Substitutions in a minibinder against a DUF374 domain-containing protein

The target was a DUF374 domain-containing protein from Gammaproteobacteria.

Target sequence: MSGFQLARAALTLAPAAHRSDPRRARRQQVNKTLHMTQHDARPEGSTKPGKARKPRGPQKPPTFKQRLTMTAATWASILFVWVLRLTCRIRVVHGREHVETMLANDVPVVPCGWHQRIIISALFLRSLIPRGLRLGFLISPSREGEFISRVALAHEALTIRGSSSRTGREAMVALVRAVRSERISPTMYGDGPRGPAGVFKPGAAILARRTGAPLFLVGCAASRYWQLGSWDKGRIPKPFARITIAVGEPWPIGELEDAQHADRISEEIGHRLDELDRVAEAAQKRKSSTQR

Starting minibinder sequence: MKKTKKELLEEFEREFKEIEKELMSSPKFKKLSPTAKRRFLRISRKMFEMFKAMAEEAPLNLEKFEPFLKAMLVVFRIVMLSFIEAVEEEE

All structures and binding effects described here are model predictions, and experiments might show something different.

The first trial changed the binder's alanine 53 to glutamate, in helix 3, where the alanine had no steady contact with the target. The variant was expected to be a weaker binder than the starting design. It could not be placed reliably on the target, so the contacts offered no explanation.

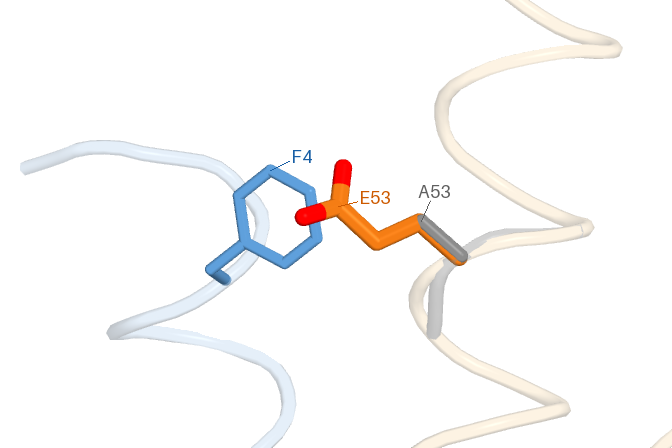
Alanine 53 to glutamate, overlaid on the earlier pose near target Phe4, with the old side chain in gray, the new one in orange and target residues in blue. Here and below, any dashes link polar atoms that lie close in one sampled model; only those that persist from model to model count as bonds in the text.

The second trial changed leucine 60 to isoleucine, in a binder loop that rested against target Trp75. Predicted binding was essentially unchanged. Isoleucine met the same ring, suggesting that either hydrophobic shape would serve. The starting design remained the best design so far.

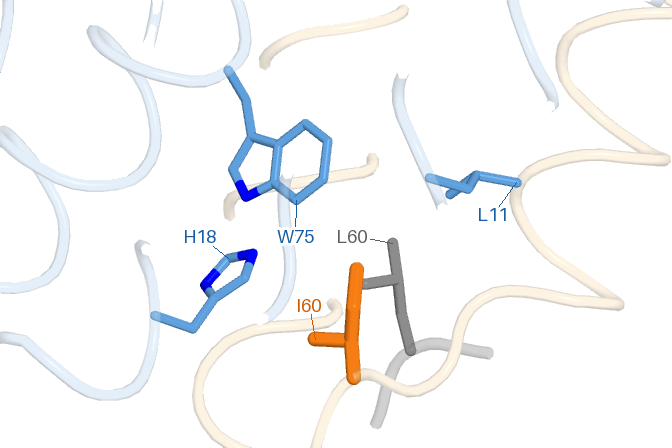
Leucine 60 to isoleucine, with target Leu11, His18 and Trp75.

In helix 4, the binder's Glu85 formed salt bridges with target Arg224 and Lys238, and the third trial changed this glutamate 85 to lysine. The result was a predicted loss. No dependable pose emerged, but the reversal probably traded attraction for repulsion beside these positively charged side chains.

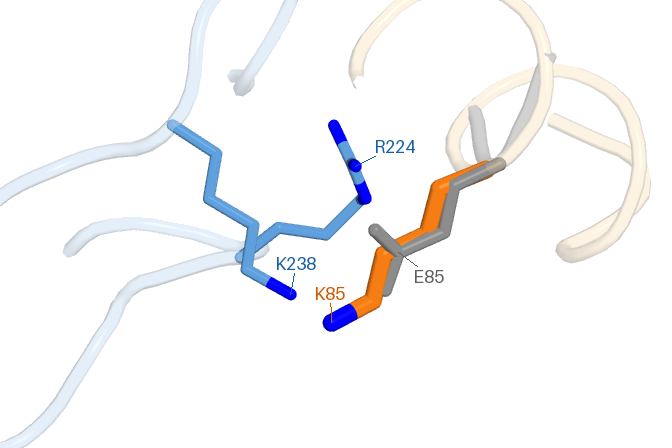
Glutamate 85 to lysine, overlaid on the earlier pose, with target Arg224 and Lys238.

The fourth trial took valine 75 to tryptophan, in the middle of binder helix 4, where the valine lay against target Ala76 and Leu79. This variant was expected to bind more weakly. Its placement was uncertain, though an indole ring may simply have been too large for a spot where helix met helix.

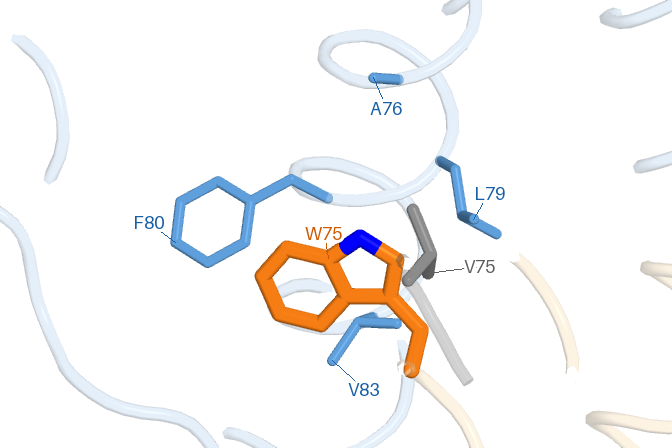
Valine 75 to tryptophan, with target Ala76, Leu79, Phe80 and Val83.

The fifth trial changed phenylalanine 68 to serine, removing a helix 4 ring that packed against target Trp75. Predicted binding stayed about level. Serine only grazed Trp75, and the binder shifted, so that its Pro67, Ala71 and Val75 lost contact with target Ala72, Trp75 and Ala76, respectively. The contacts did not explain why this cost so little, and the substitution was not kept.

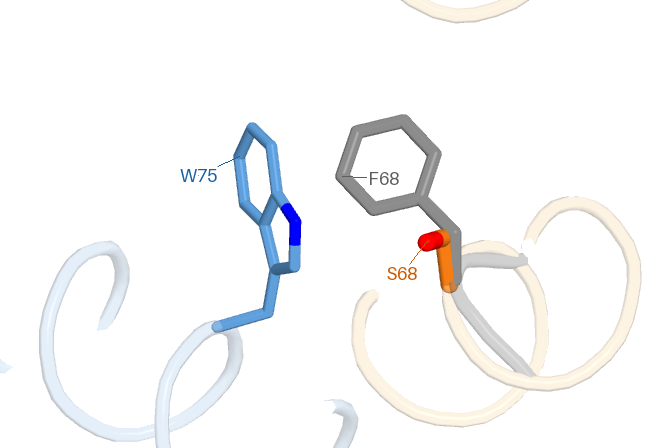
Phenylalanine 68 to serine, with the old binder overlaid on the new pose beside target Trp75.

The sixth trial changed methionine 54 to lysine in binder helix 3. The methionine had only brushed target Gly3, Phe4, Ala7 and Leu79. A large predicted gain followed, making this the best design so far. Lysine formed no steady target contact, so no new interaction accounted for it. Perhaps a charged side chain suited a partly exposed position better, or discouraged a competing arrangement. Lys54 was carried forward.

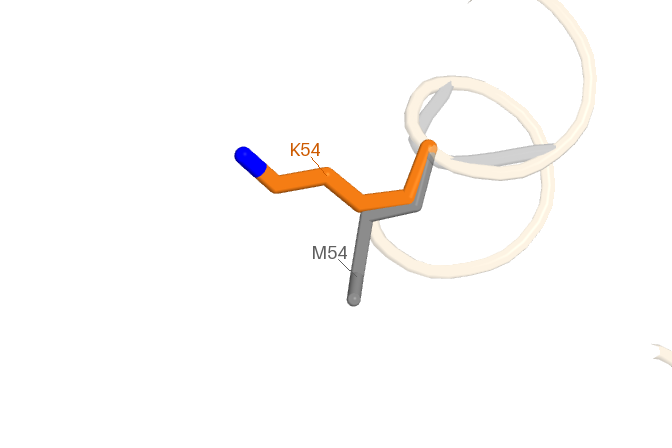
Methionine 54 to lysine, with the old binder overlaid on the new pose and no target residue close enough to draw.

The seventh trial changed serine 82 to tryptophan. In binder helix 4, the serine made a hydrogen bond with the backbone of target Arg224 and sat against Pro239. The variant was expected to be a much weaker binder than the best design so far. It had no reliable pose; most likely the bulky ring could neither fit against the target's loops nor reproduce the hydroxyl's bond.

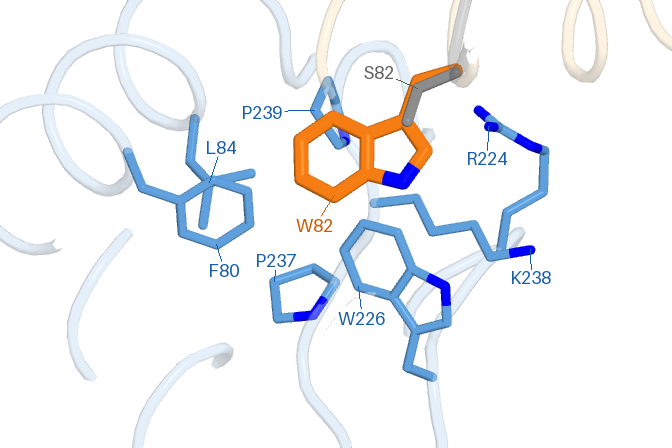
Serine 82 to tryptophan, overlaid on the earlier pose, with target residues including Arg224, Trp226 and Pro239.

Near the start of binder helix 4, the eighth trial changed glutamate 63 to tyrosine, at a salt bridge with target Arg67. There was no appreciable predicted change. Tyrosine packed against target Phe64 and Arg67 and hydrogen-bonded to the Arg67 backbone, which plausibly made up for the lost charge pair. Glu63 stayed.

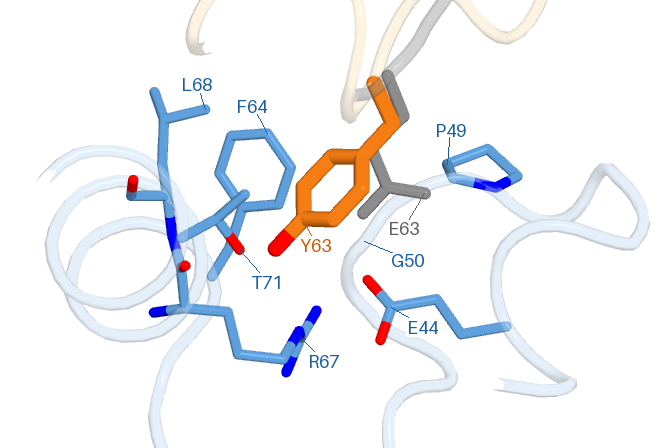
Glutamate 63 to tyrosine, with the old binder overlaid on the new pose and target residues including Phe64 and Arg67.

The ninth trial changed the binder's valine 75 to alanine, shortening the side chain that touched target Ala76 and Leu79. The predicted loss was large. Alanine still reached Leu79 but not Ala76, and the binder's Ile78 came away from target Phe80. Together with the tryptophan result, this suggested a site that needed filling but had little room to spare.

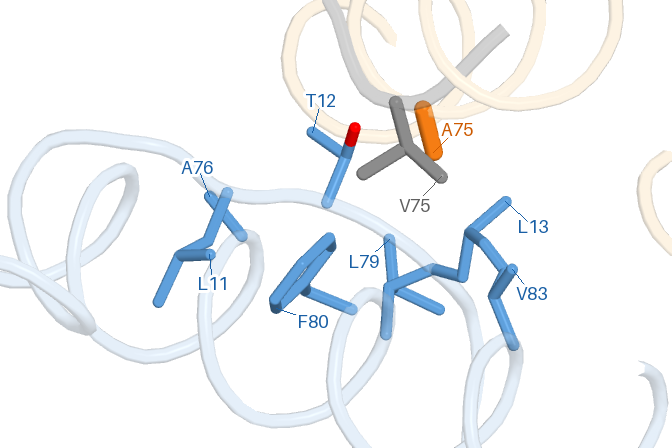
Valine 75 to alanine, with target residues including Ala76, Leu79 and Phe80.

The tenth trial changed the binder's serine 82 to aspartate, at the contact with target Pro239 and the Arg224 backbone. This variant was expected to be a far weaker binder. Its position on the target was unresolved. Although Arg224 and Lys238 were nearby, a carboxylate is costly to bury and cannot ordinarily donate a hydrogen bond. Both substitutions here were consistent with a need for a small, neutral hydroxyl.

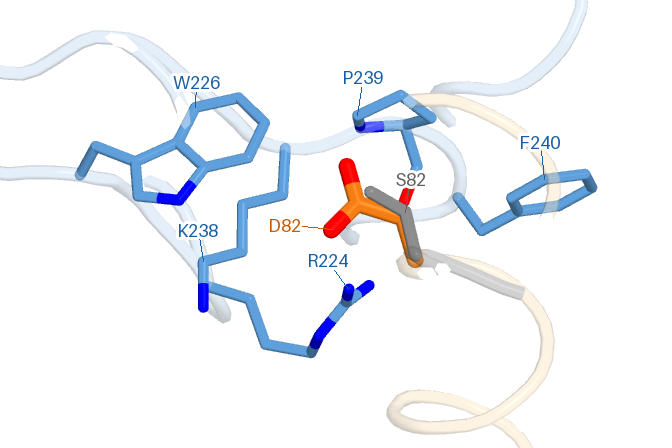
Serine 82 to aspartate, overlaid on the earlier pose, with target residues including Arg224, Lys238 and Pro239.

The eleventh trial took methionine 72 to alanine in binder helix 4, where the methionine made only glancing contact with target Leu79. The variant was expected to be a stronger binder and became the best design so far. Alanine's own contact was just as marginal, but the binder's Phe51 and Phe68 now packed against Leu79. Removing the long side chain probably let those rings settle onto the target. Ala72 was retained alongside Lys54.

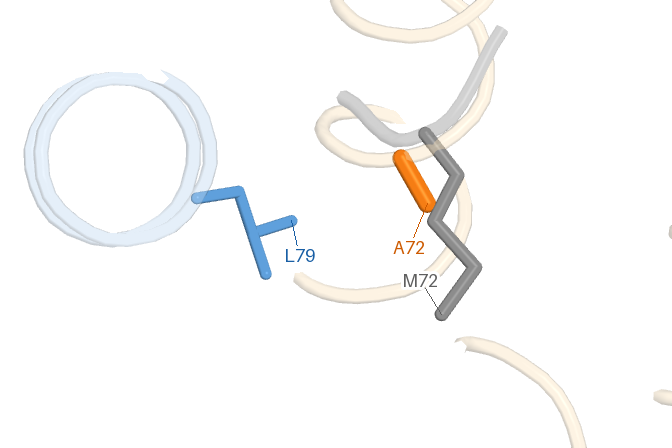
Methionine 72 to alanine, with target Leu79.

The binder's Ile78, in helix 4, lay against target Phe80 and Trp226, and the twelfth trial changed isoleucine 78 to glutamate. That brought a large predicted loss. Glutamate instead touched target Ser2 and Gly3, with a hydrogen bond to the Gly3 backbone. These contacts with the end of the chain were apparently a poor exchange for hydrophobic packing on aromatic rings.

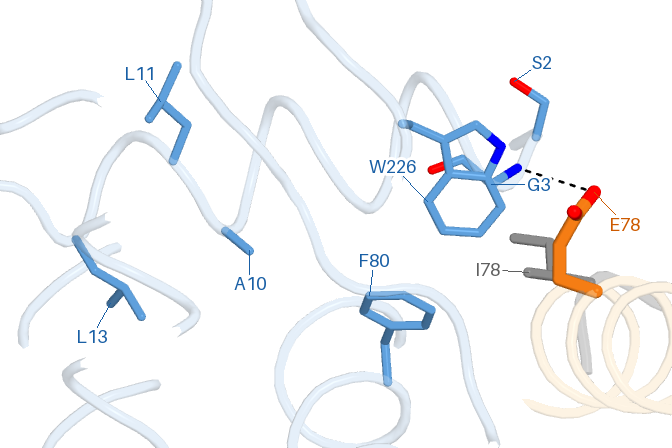
Isoleucine 78 to glutamate, with target residues including Ser2, Gly3, Phe80 and Trp226.

The thirteenth trial changed the neighboring valine 79 to phenylalanine, where binder helix 4 met target Val83 and Phe240. The variant was expected to be a weaker binder. Phenylalanine kept those partners and also reached target Thr87, but the pose moved and the binder's Ile43 lost its hold on Phe240. The larger ring seemed to gain its extra contact at the expense of the surrounding fit.

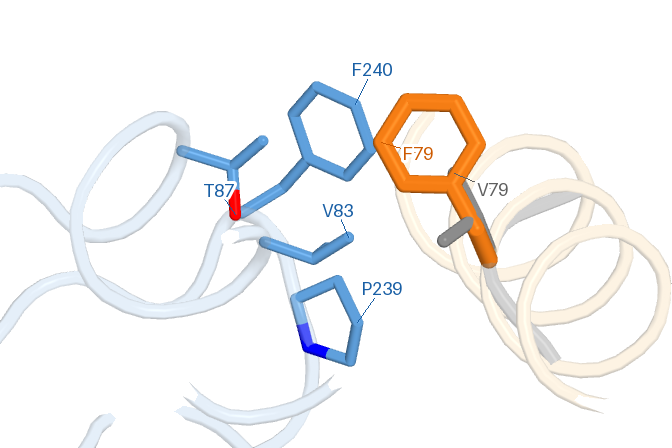
Valine 79 to phenylalanine, with the old binder overlaid on the new pose and target Val83, Thr87, Pro239 and Phe240.

The fourteenth trial changed phenylalanine 51 to lysine, replacing the ring in binder helix 3 that rested on target Leu79. The outcome was a predicted loss. Lysine found no lasting partner on the target and presumably left that hydrophobic surface less well covered. Unlike position 54 on the same helix, this position had good packing to lose.

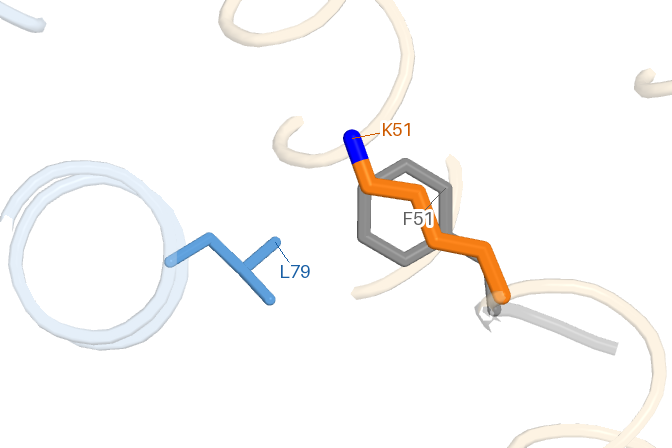
Phenylalanine 51 to lysine, with target Leu79.

The fifteenth trial changed leucine 81 to isoleucine, at a position in binder helix 4 without steady target contact. The variant was expected to bind about as well as the best design so far. Isoleucine also stayed clear of the target, as might be anticipated for a conservative exchange outside the interface. Leu81 was left in place.

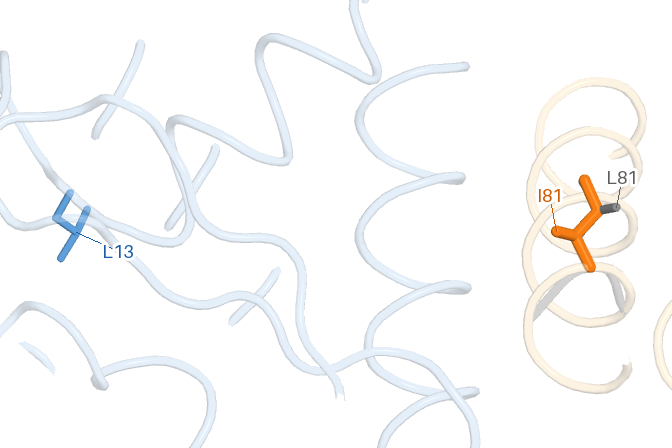
Leucine 81 to isoleucine, with target Leu13.

The sixteenth trial changed lysine 64 to glutamate, early in binder helix 4, where lysine lightly touched target Thr71 and Trp75. This gave a predicted gain and a new best design so far. Glutamate packed against Thr71, while the binder's Phe51, Leu60 and Val79 picked up packing with target Trp82, Trp75 and Pro239, respectively. No new salt bridge appeared. A negative charge may have suited the neighborhood of target Arg67, or steadied the start of the binder's helix. Glu64 joined Lys54 and Ala72.

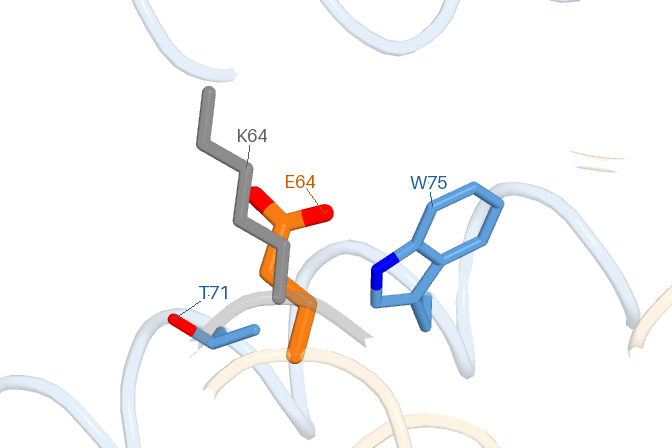
Lysine 64 to glutamate, with target Thr71 and Trp75.

The seventeenth trial changed that glutamate 64 to methionine, at its contact with target Thr71. Against the best design so far, the variant was expected to be a weaker binder. Methionine touched both Leu68 and Thr71 on the target, but the binder's Phe51 lost contact with target Trp82. Since glutamate outdid both lysine and methionine, its charge probably mattered more than added hydrophobic contact.

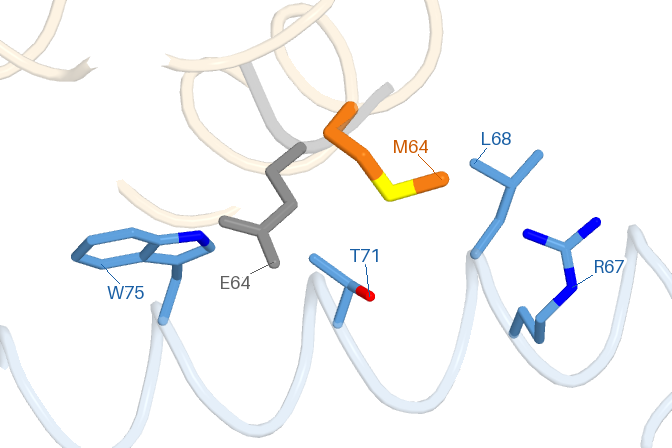
Glutamate 64 to methionine, with target Arg67, Leu68, Thr71 and Trp75.

The best design overall came from the sixteenth trial and combined methionine 54 to lysine, methionine 72 to alanine and lysine 64 to glutamate. It was expected to be a much stronger binder than the starting design, and its interface was modelled with confidence. In this complex, the binder's Met50, Phe51 and Lys54 all lay against target Trp82.

Final minibinder sequence: MKKTKKELLEEFEREFKEIEKELMSSPKFKKLSPTAKRRFLRISRKMFEMFKAKAEEAPLNLEEFEPFLKAALVVFRIVMLSFIEAVEEEE

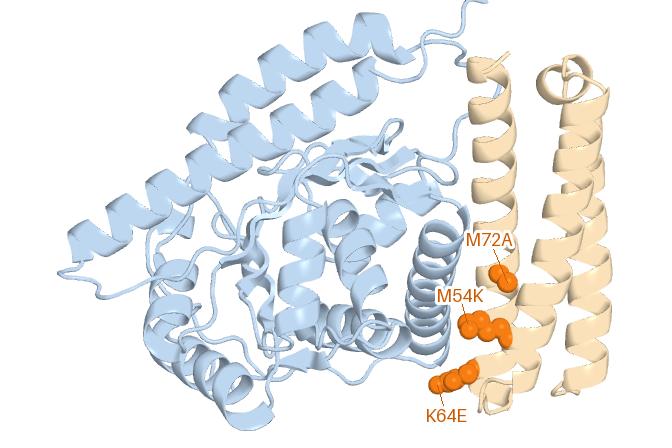
The whole final complex, with the target in pale blue, the binder in pale orange and the side chains that differ from the start as orange spheres.

For this target, the predictions favored a binder that laid helix 4 along the largely hydrophobic stretch from target Leu68 to Val83, with support from helix 3. The core called for moderately sized, branched side chains: binder Val75 against target Ala76, Leu79 and Phe80, Ile78 against Trp226, and Val79 against Val83, Pro239 and Phe240. Binder Phe51 added aromatic cover over target Leu79, Trp82 and Val83, apparently helped by a small alanine at binder position 72. Binder Ile43 and Phe83 also covered target Phe240, though neither was varied.

Toward the ends of helix 4, the predictions favored polar residues: the binder's small Ser82 for the backbone of target Arg224, acidic Glu85 for Arg224 and Lys238, and Glu64 beside Thr71. Lysine was much preferred to methionine at the peripheral binder position 54, while positions 60, 63, 68 and 81 tolerated the substitutions tried. The changes to avoid in the binder, by these predictions, were aromatic bulk at 75, 79 or 82, shrinking 75, charge at 51, 78 or 82, glutamate at 53, lysine at 85, and lysine or methionine at 64.